# Mutating a minibinder against a Hyphomicrobiales toxin

The target is a toxin from Hyphomicrobiales.

Target sequence: MRFDGYQLTPLAEADLEEIWVYTLNEWSLEQANSYINNVIDAFEGLRDGSKRDRPTDIRSGYLKYAVGSHVIYFWEDANSLIVVRILHGRMDVGRYL

Starting binder: SRAARRRPVLSRLAHRLARRVAATGDELRELGRAADEQLRRFGDSPEFLAYFARYLQRFLAERRRRQ

Modelled complex:
Amino acid sequence: MRFDGYQLTPLAEADLEEIWVYTLNEWSLEQANSYINNVIDAFEGLRDGSKRDRPTDIRSGYLKYAVGSHVIYFWEDANSLIVVRILHGRMDVGRYL
Amino acid sequence: SRAARRRPVLSRLAHRLARRVAATGDELRELGRAADEQLRRFGDSPEFLAYFARYLQRFLAERRRRQ
């Protein structure tokens, strides 16, 4: 799957911020930055088609991709990848999507 | 070669982090200028986040030391 670009919803931007803050508080600056960069690399891999995605089990129309302890939830709008949420793998996705 | 369409993710993250960290409007403007400067130097890249995050840590340490 290939897209012209990607963007994050306001909720996904907030998710990314909270991941950075949480990881900084629990680990180190270096580990938090490395983790965030891995998440952003996943956005680009999904955009260019180098990373695989799969339908969500909770809501049709969303795709998902696991990175570290989180899952990226996204969909296609025109030829853009829209990142909707980035949730910890243990969260109830039905409540947050 | 990394300028994917609609990719200001790190700039937006830095802005959100500046809002979270700043205690005053002056601090928010200072942190915003720092983010803009680092973005000009490194673009929307892993290096940008690393340098801006270090700036934030130094900023917080300096503010704590003044208290």

All structures and changes in binding described here are computed predictions, not experimental observations.

## Round 1: Leu13→Ala

Leu13, in the binder's first helix, rests against the target's Glu17. With alanine there, the design is predicted to bind more weakly than the starting sequence, which remains our baseline. The variant cannot be placed reliably on the target, so we can only infer that a methyl group fills too little of the space leucine occupied.

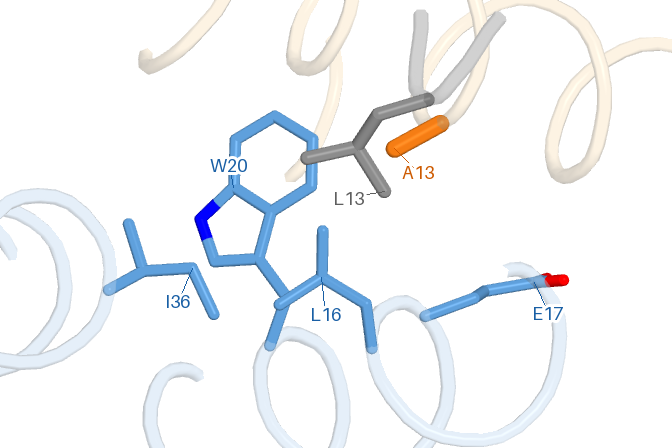
Leu13→Ala, with the old side chain in gray, the new one in orange, and target residues Leu16, Glu17, Trp20 and Ile36 in blue. Only one of the repeated predictions is pictured each time, with dashes for its possible hydrogen bonds; the text follows the consensus of the predictions, so the two can differ.

## Round 2: Leu13→Ile

The same leucine beside target Glu17 now becomes its isomer, isoleucine. A weaker binder is expected, and its position on the target is again uncertain. Since size and hydrophobicity are preserved, shape may matter: isoleucine branches next to the backbone, which also suits a helix less well.

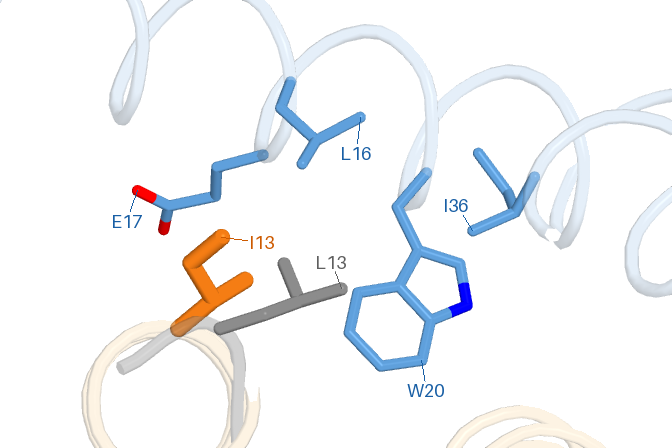
Leu13→Ile near target Leu16, Glu17, Trp20 and Ile36.

## Round 3: Leu17→Ile/Ala50→His

Binder Leu17, in helix 1, lies against target Trp20, while Ala50, in helix 3, grazes target Asn33. With isoleucine and histidine in their places, predicted binding is about the same, and the baseline stays.

Ile17 keeps the tryptophan contact, binder Leu56 joins it, and His50 finds no lasting partner. The surface of Trp20 seems to accept either aliphatic shape.

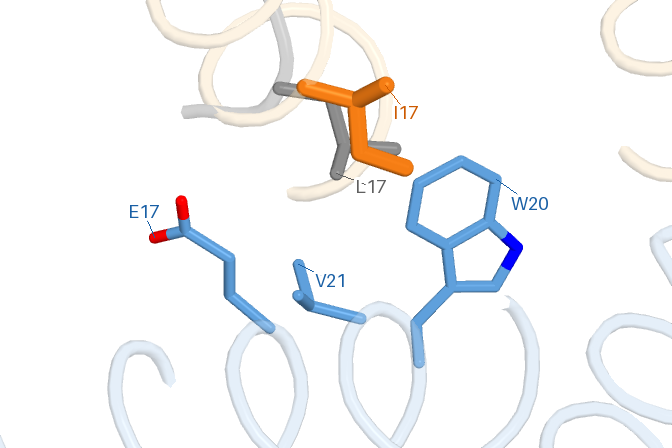
Leu17→Ile beside target Glu17, Trp20 and Val21.

## Round 4: Leu13→Val

Valine replaces binder Leu13, the neighbor of target Glu17. This design is predicted to bind more weakly and is set aside. No dependable arrangement of the complex emerges, but valine plausibly combines two drawbacks, short reach and branching next to the backbone.

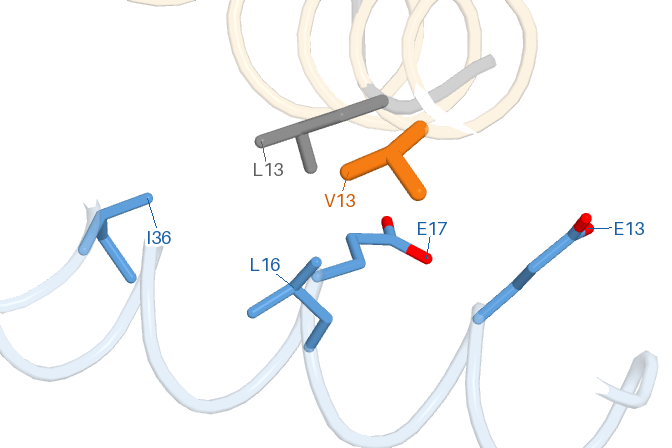
Leu13→Val with target Glu13, Leu16, Glu17 and Ile36.

## Round 5: Arg5→His/Arg16→Gln

Two arginines in binder helix 1 change. Arg5 only brushes target Asp4 and Tyr6, whereas Arg16 lies along target Glu13, Ala14 and Glu17, forming a salt bridge with the last. The double mutant is predicted to bind much more tightly and becomes the baseline.

His5 hydrogen-bonds to target Tyr6 and Asp41 and nestles against Ile40, Asp41 and Glu44. Gln16 trades the salt bridge for hydrogen bonds to target Glu17 and the backbone of Glu13. The compact polar ring's new contacts are a plausible source of the gain, although this round cannot separate the two mutations.

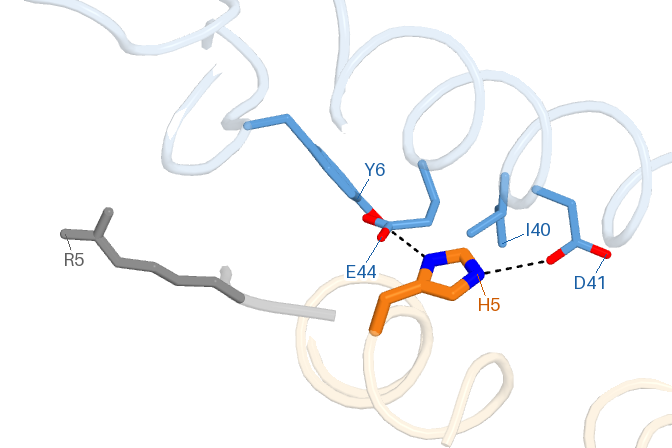
Arg5→His among target Tyr6, Ile40, Asp41 and Glu44, with the old binder overlaid on the new pose.

## Round 6: Tyr51→Asn

Tyr51, in binder helix 3, has no persistent contact with the target. Changing it to asparagine is expected to give a much weaker binder, so the baseline keeps tyrosine. The variant has no well-defined placement, and the contacts do not explain the loss.

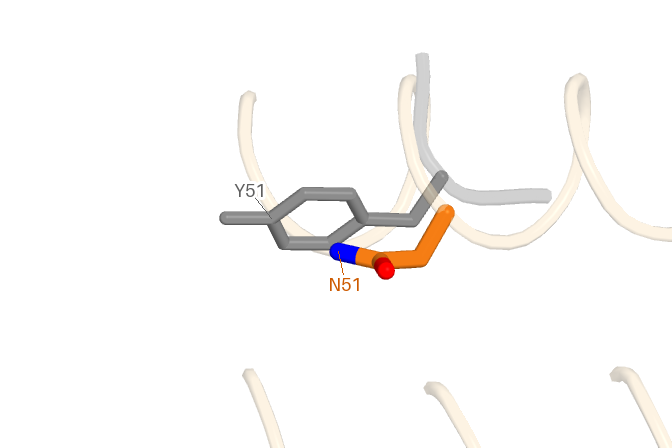
Tyr51→Asn overlaid on the earlier design's pose, with no target residue near enough to draw.

## Round 7: His5→Met/Glu47→Thr

Binder His5 hydrogen-bonds to target Tyr6 and Asp41, and Glu47, in helix 3, just reaches target Asn33. The methionine and threonine variant is predicted to bind about as tightly as the baseline and is not adopted.

Met5 leans on target Gly5 and Tyr6, Thr47 stays marginal, and binder Arg6 gains a hydrogen bond to target Asn37. These new contacts may offset the loss of histidine's hydrogen bonds.

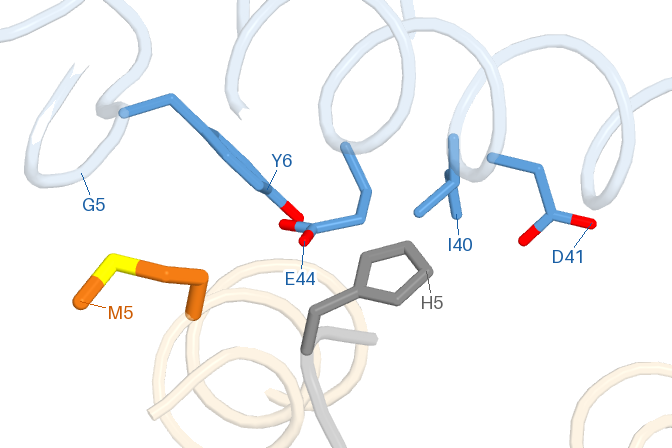
His5→Met beside target Gly5, Tyr6, Ile40, Asp41 and Glu44.

## Round 8: Gln16→Arg/Tyr51→Asn

Binder Gln16, hydrogen-bonded to target Glu17 and the Glu13 backbone, reverts to arginine, while Tyr51, still without a steady partner, becomes asparagine. The result is expected to be a stronger binder. It becomes the baseline, differing from the start by His5 and Asn51.

The binder shifts on the target, and Arg16 recovers its salt bridge to Glu17 while touching Glu13 and Ala14. Charge pairing probably helps. Asn51 makes no stable target contact, and it is unclear why it is acceptable here after round 6. A mutation's effect can depend on the rest of the sequence.

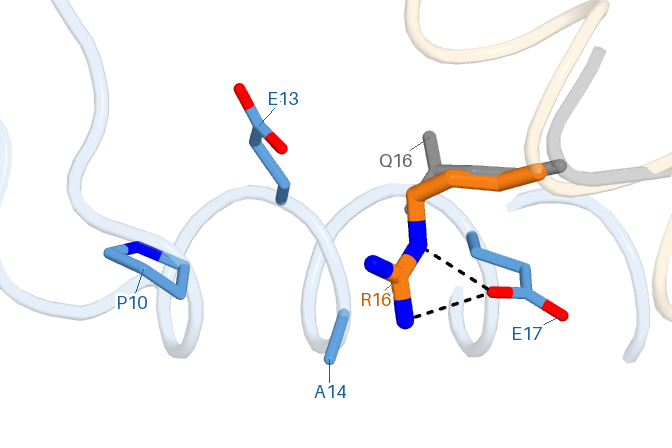
Gln16→Arg facing target Pro10, Glu13, Ala14 and Glu17.

## Round 9: Ala50→Tyr/Leu56→Phe

Aromatic rings replace two residues of binder helix 3: Ala50, which skims target Asn33, and Leu56, which skims target Trp20. The design is predicted to bind far more weakly, and both mutations are dropped.

Tyr50 reaches target Leu29 and makes a backbone hydrogen bond with Asn33, but binder Ala53 loses Leu29 and Phe56 has no regular partner. The added bulk may disturb how the helix sits.

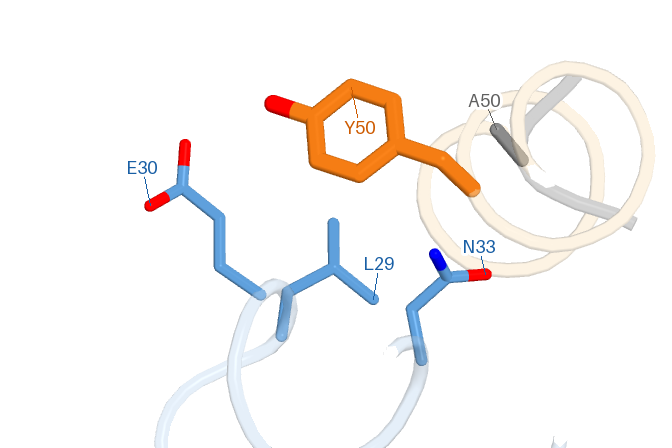
Ala50→Tyr near target Leu29, Glu30 and Asn33.

## Round 10: Arg2→Lys/Leu10→Gln

In binder helix 1, Arg2 has no consistent target contact and Leu10 touches target Ile40. Substituting lysine and glutamine leaves predicted binding essentially unchanged, and the baseline stands.

Lys2 remains free, and Gln10 still meets Ile40, suggesting that this contact tolerates a polar side chain. As the binder shifts, its Leu13 gains target Leu16 and Trp20, perhaps balancing contacts lost with target Tyr6, Asn33 and Asn37.

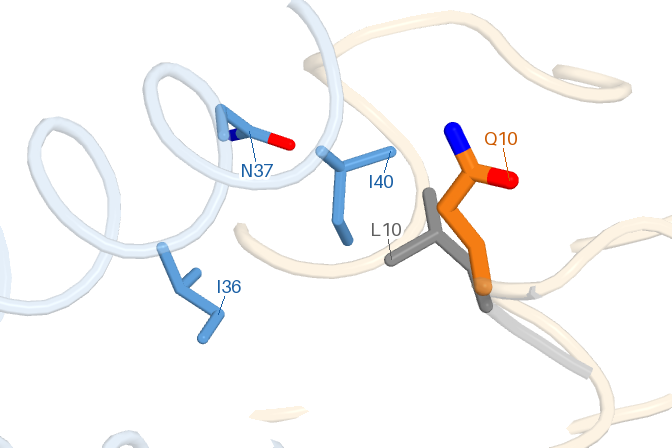
Leu10→Gln with target Ile36, Asn37 and Ile40.

## Round 11: Ala53→Tyr

Ala53, in binder helix 3, sits against target Leu29. With tyrosine here, a much weaker binder is expected, so alanine stays.

Tyr53 touches both Leu24 and Leu29 of the target, but binder Gln57 loses Leu29 and binder Leu49 loses target Asn33. The ring probably displaces its neighbors where a small residue lets the helices approach closely.

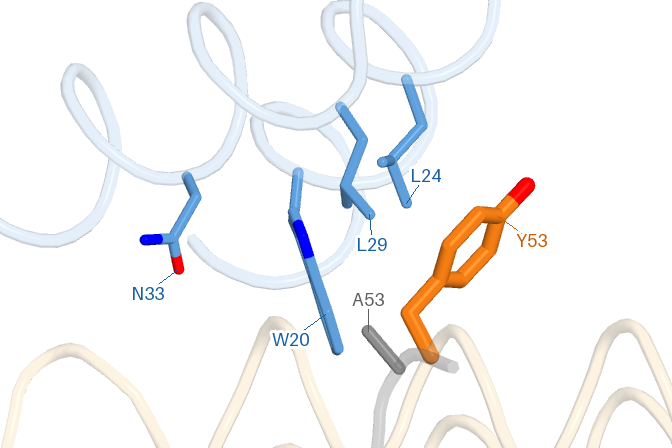
Ala53→Tyr among target Trp20, Leu24, Leu29 and Asn33.

## Round 12: Pro46→Leu/Arg54→Trp

Pro46, in the loop before binder helix 3, contacts target Asn37, and Arg54, within that helix, lightly touches target Leu29. The leucine and tryptophan variant is predicted to bind much more weakly and is discarded.

Leu46 moves to target Asn33, Trp54 finds no lasting contact, and binder Leu49 leaves target Asn33 and Ile36. Proline's rigidity may help position the helix, though either mutation could be responsible.

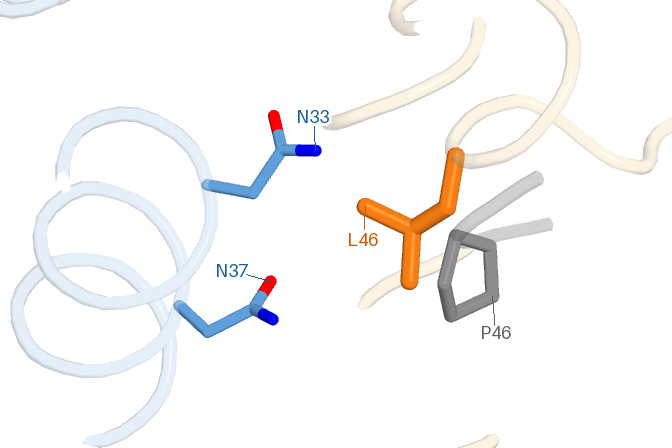
Pro46→Leu near target Asn33 and Asn37, with the old binder overlaid on the new pose.

## Round 13: Arg6→Glu/Arg16→Lys

In helix 1, binder Arg6 grazes target Tyr6, and Arg16 pairs with target Glu17 while touching Glu13 and Ala14. With glutamate and lysine respectively, the design is expected to be a far weaker binder, and both arginines are retained.

No trustworthy complex is obtained. Glu6 might be repelled by the target's acidic surface, and lysine lacks arginine's broad hydrogen-bonding group, but their effects cannot be separated.

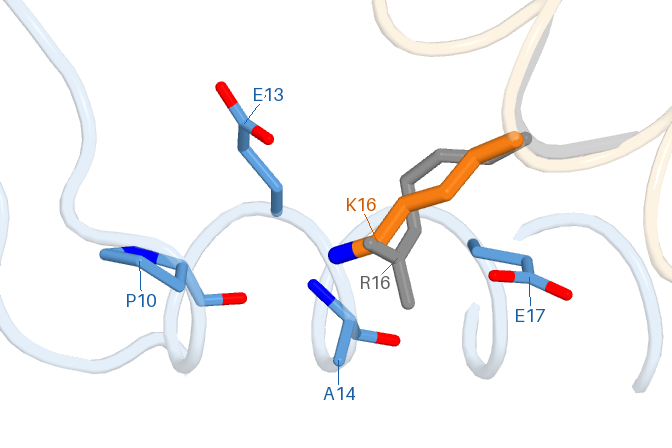
Arg16→Lys overlaid on the earlier pose, beside target Pro10, Glu13, Ala14 and Glu17.

## Round 14: Leu13→Arg

Binder Leu13, still against target Glu17, becomes arginine. The variant is predicted to bind much more weakly, leaving the baseline as it is. Its placement is unresolved. Despite the nearby glutamate, the site includes target Leu16, Trp20 and Ile36, a hydrophobic setting where burying a charge is probably costly.

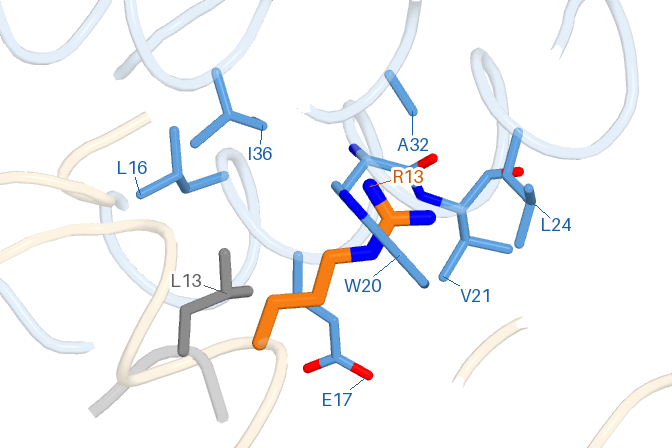
Leu13→Arg overlaid on the earlier pose, with target residues including Leu16, Glu17, Trp20 and Ile36.

## Round 15: Gln57→Met

Gln57, in binder helix 3, lies against target Leu29. With methionine, the design is predicted to bind more tightly and becomes the baseline.

Met57 contacts target Leu24, and a flexible nonpolar chain likely suits this leucine patch better than an amide does. Distant contacts change too: binder His5 settles against target Gly5 and Tyr6 and hydrogen-bonds to the Asp4 backbone, while binder Val9 and Leu10 leave target Ile40.

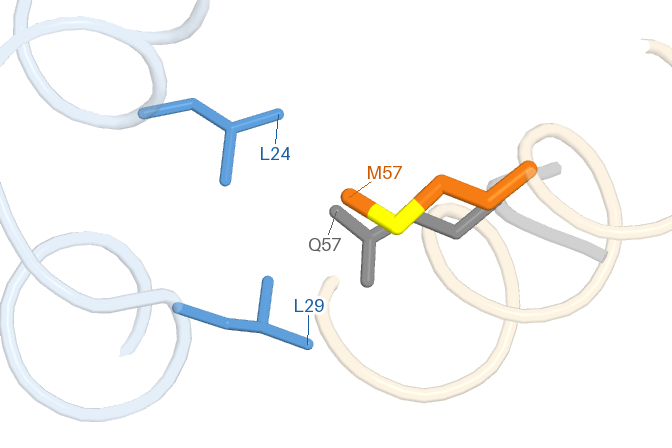
Gln57→Met beside target Leu24 and Leu29.

## Round 16: Arg2→Asn/Leu13→Tyr

In this baseline, binder Arg2 touches target Glu44, and Leu13 touches target Leu16 and Glu17. Introducing asparagine and tyrosine is expected to yield a much weaker binder, and neither is kept. The binding geometry is uncertain. Tyrosine may be too large for the leucine's site, although losing Arg2 could also contribute.

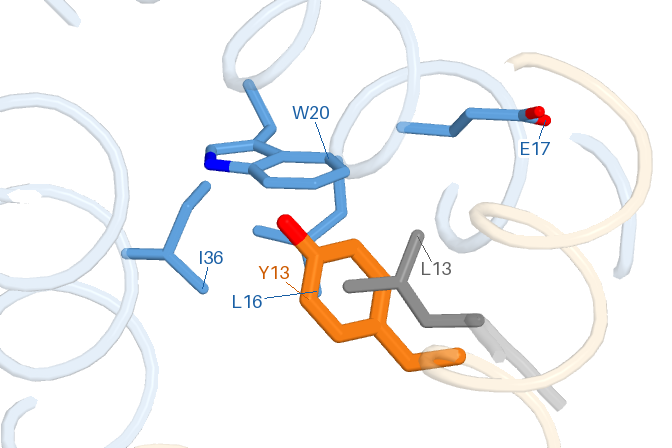
Leu13→Tyr near target Leu16, Glu17, Trp20 and Ile36.

## Round 17: His5→Arg/Thr24→Val

Binder His5, which engages target Asp4, Gly5, Tyr6 and Arg47, returns to arginine. Thr24, a binder loop residue with no steady partner, becomes valine. The pair is predicted to make the design bind far more weakly and is not carried forward.

Arg5 forms a salt bridge with target Glu44 but abandons histidine's contacts, and Val24 stays unengaged. Together with round 5, this suggests that fitting against target Tyr6 matters more than adding a charge pair, though neither round isolates position 5.

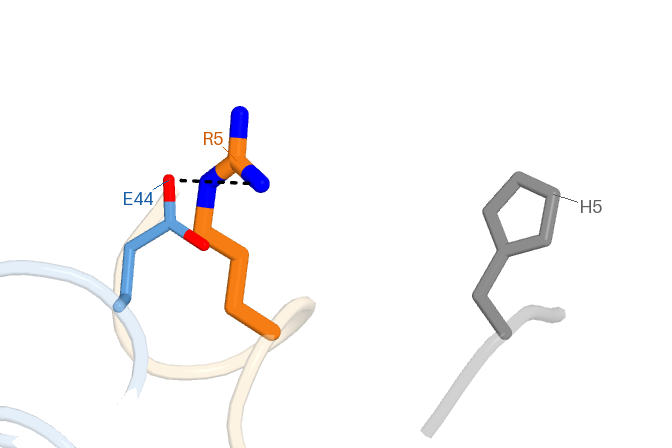
His5→Arg with target Glu44, the old binder overlaid on the new pose.

## Round 18: Leu13→Met/Arg16→Tyr

Methionine replaces binder Leu13, against target Leu16 and Glu17, and tyrosine replaces Arg16, the salt-bridge partner of that glutamate. A much weaker binder is expected, and the baseline holds. Without a reliable complex, we can only suggest that altered packing, lost charge pairing or both are to blame.

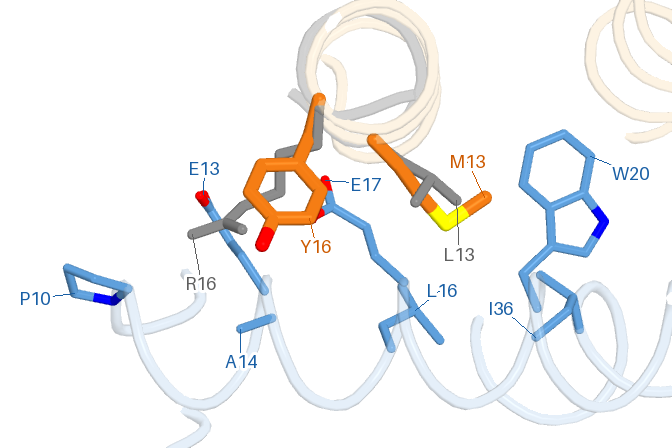
Leu13→Met/Arg16→Tyr with target residues including Glu13, Leu16, Glu17 and Trp20.

## The final design

The best design is the baseline from round 15, carrying Arg5→His/Tyr51→Asn/Gln57→Met. It is predicted to bind much more tightly than the start, and its interface is modelled with confidence.

Final sequence: SRAAHRRPVLSRLAHRLARRVAATGDELRELGRAADEQLRRFGDSPEFLANFARYLMRFLAERRRRQ

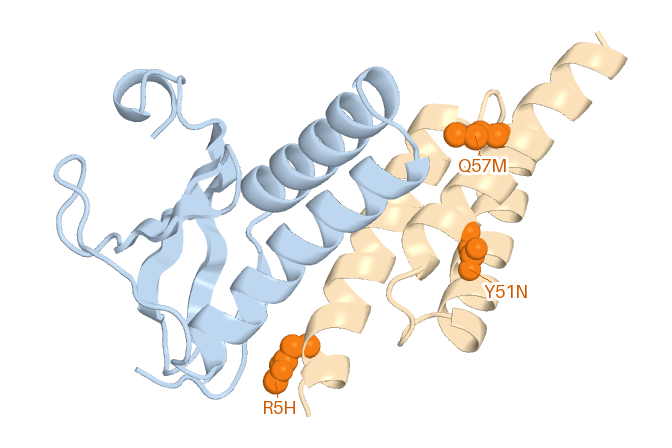
The final complex, with the target in pale blue, the binder in pale orange, and side chains that differ from the start as orange spheres.

## What this target wants from a binder

The predictions favor a first helix that combines positive charge with closely fitted packing. Binder Arg12, Arg16 and Arg20 pair with the target's Glu13, Glu17 and Glu18, while binder Arg6 pairs with target Asp41. Binder Leu13 meets target Leu16 and Glu17, and an aliphatic residue at position 17 covers target Trp20. Position 5 appears to want a side chain that lies against target Tyr6, such as histidine or perhaps methionine.

Along helix 3 and its preceding loop, the predictions favor keeping Pro46, Leu49 against target Trp20 and Ile36, a small residue at 53 and probably at 50, and methionine at 57 to reach target Leu24.

They argue most consistently against replacing binder Leu13, since every variant lacking it is expected to be weaker. They also discourage aromatic bulk on the contact face of helix 3 and, on the less direct evidence of paired mutations, arginine at 5, an acidic residue at 6, and lysine or tyrosine at 16.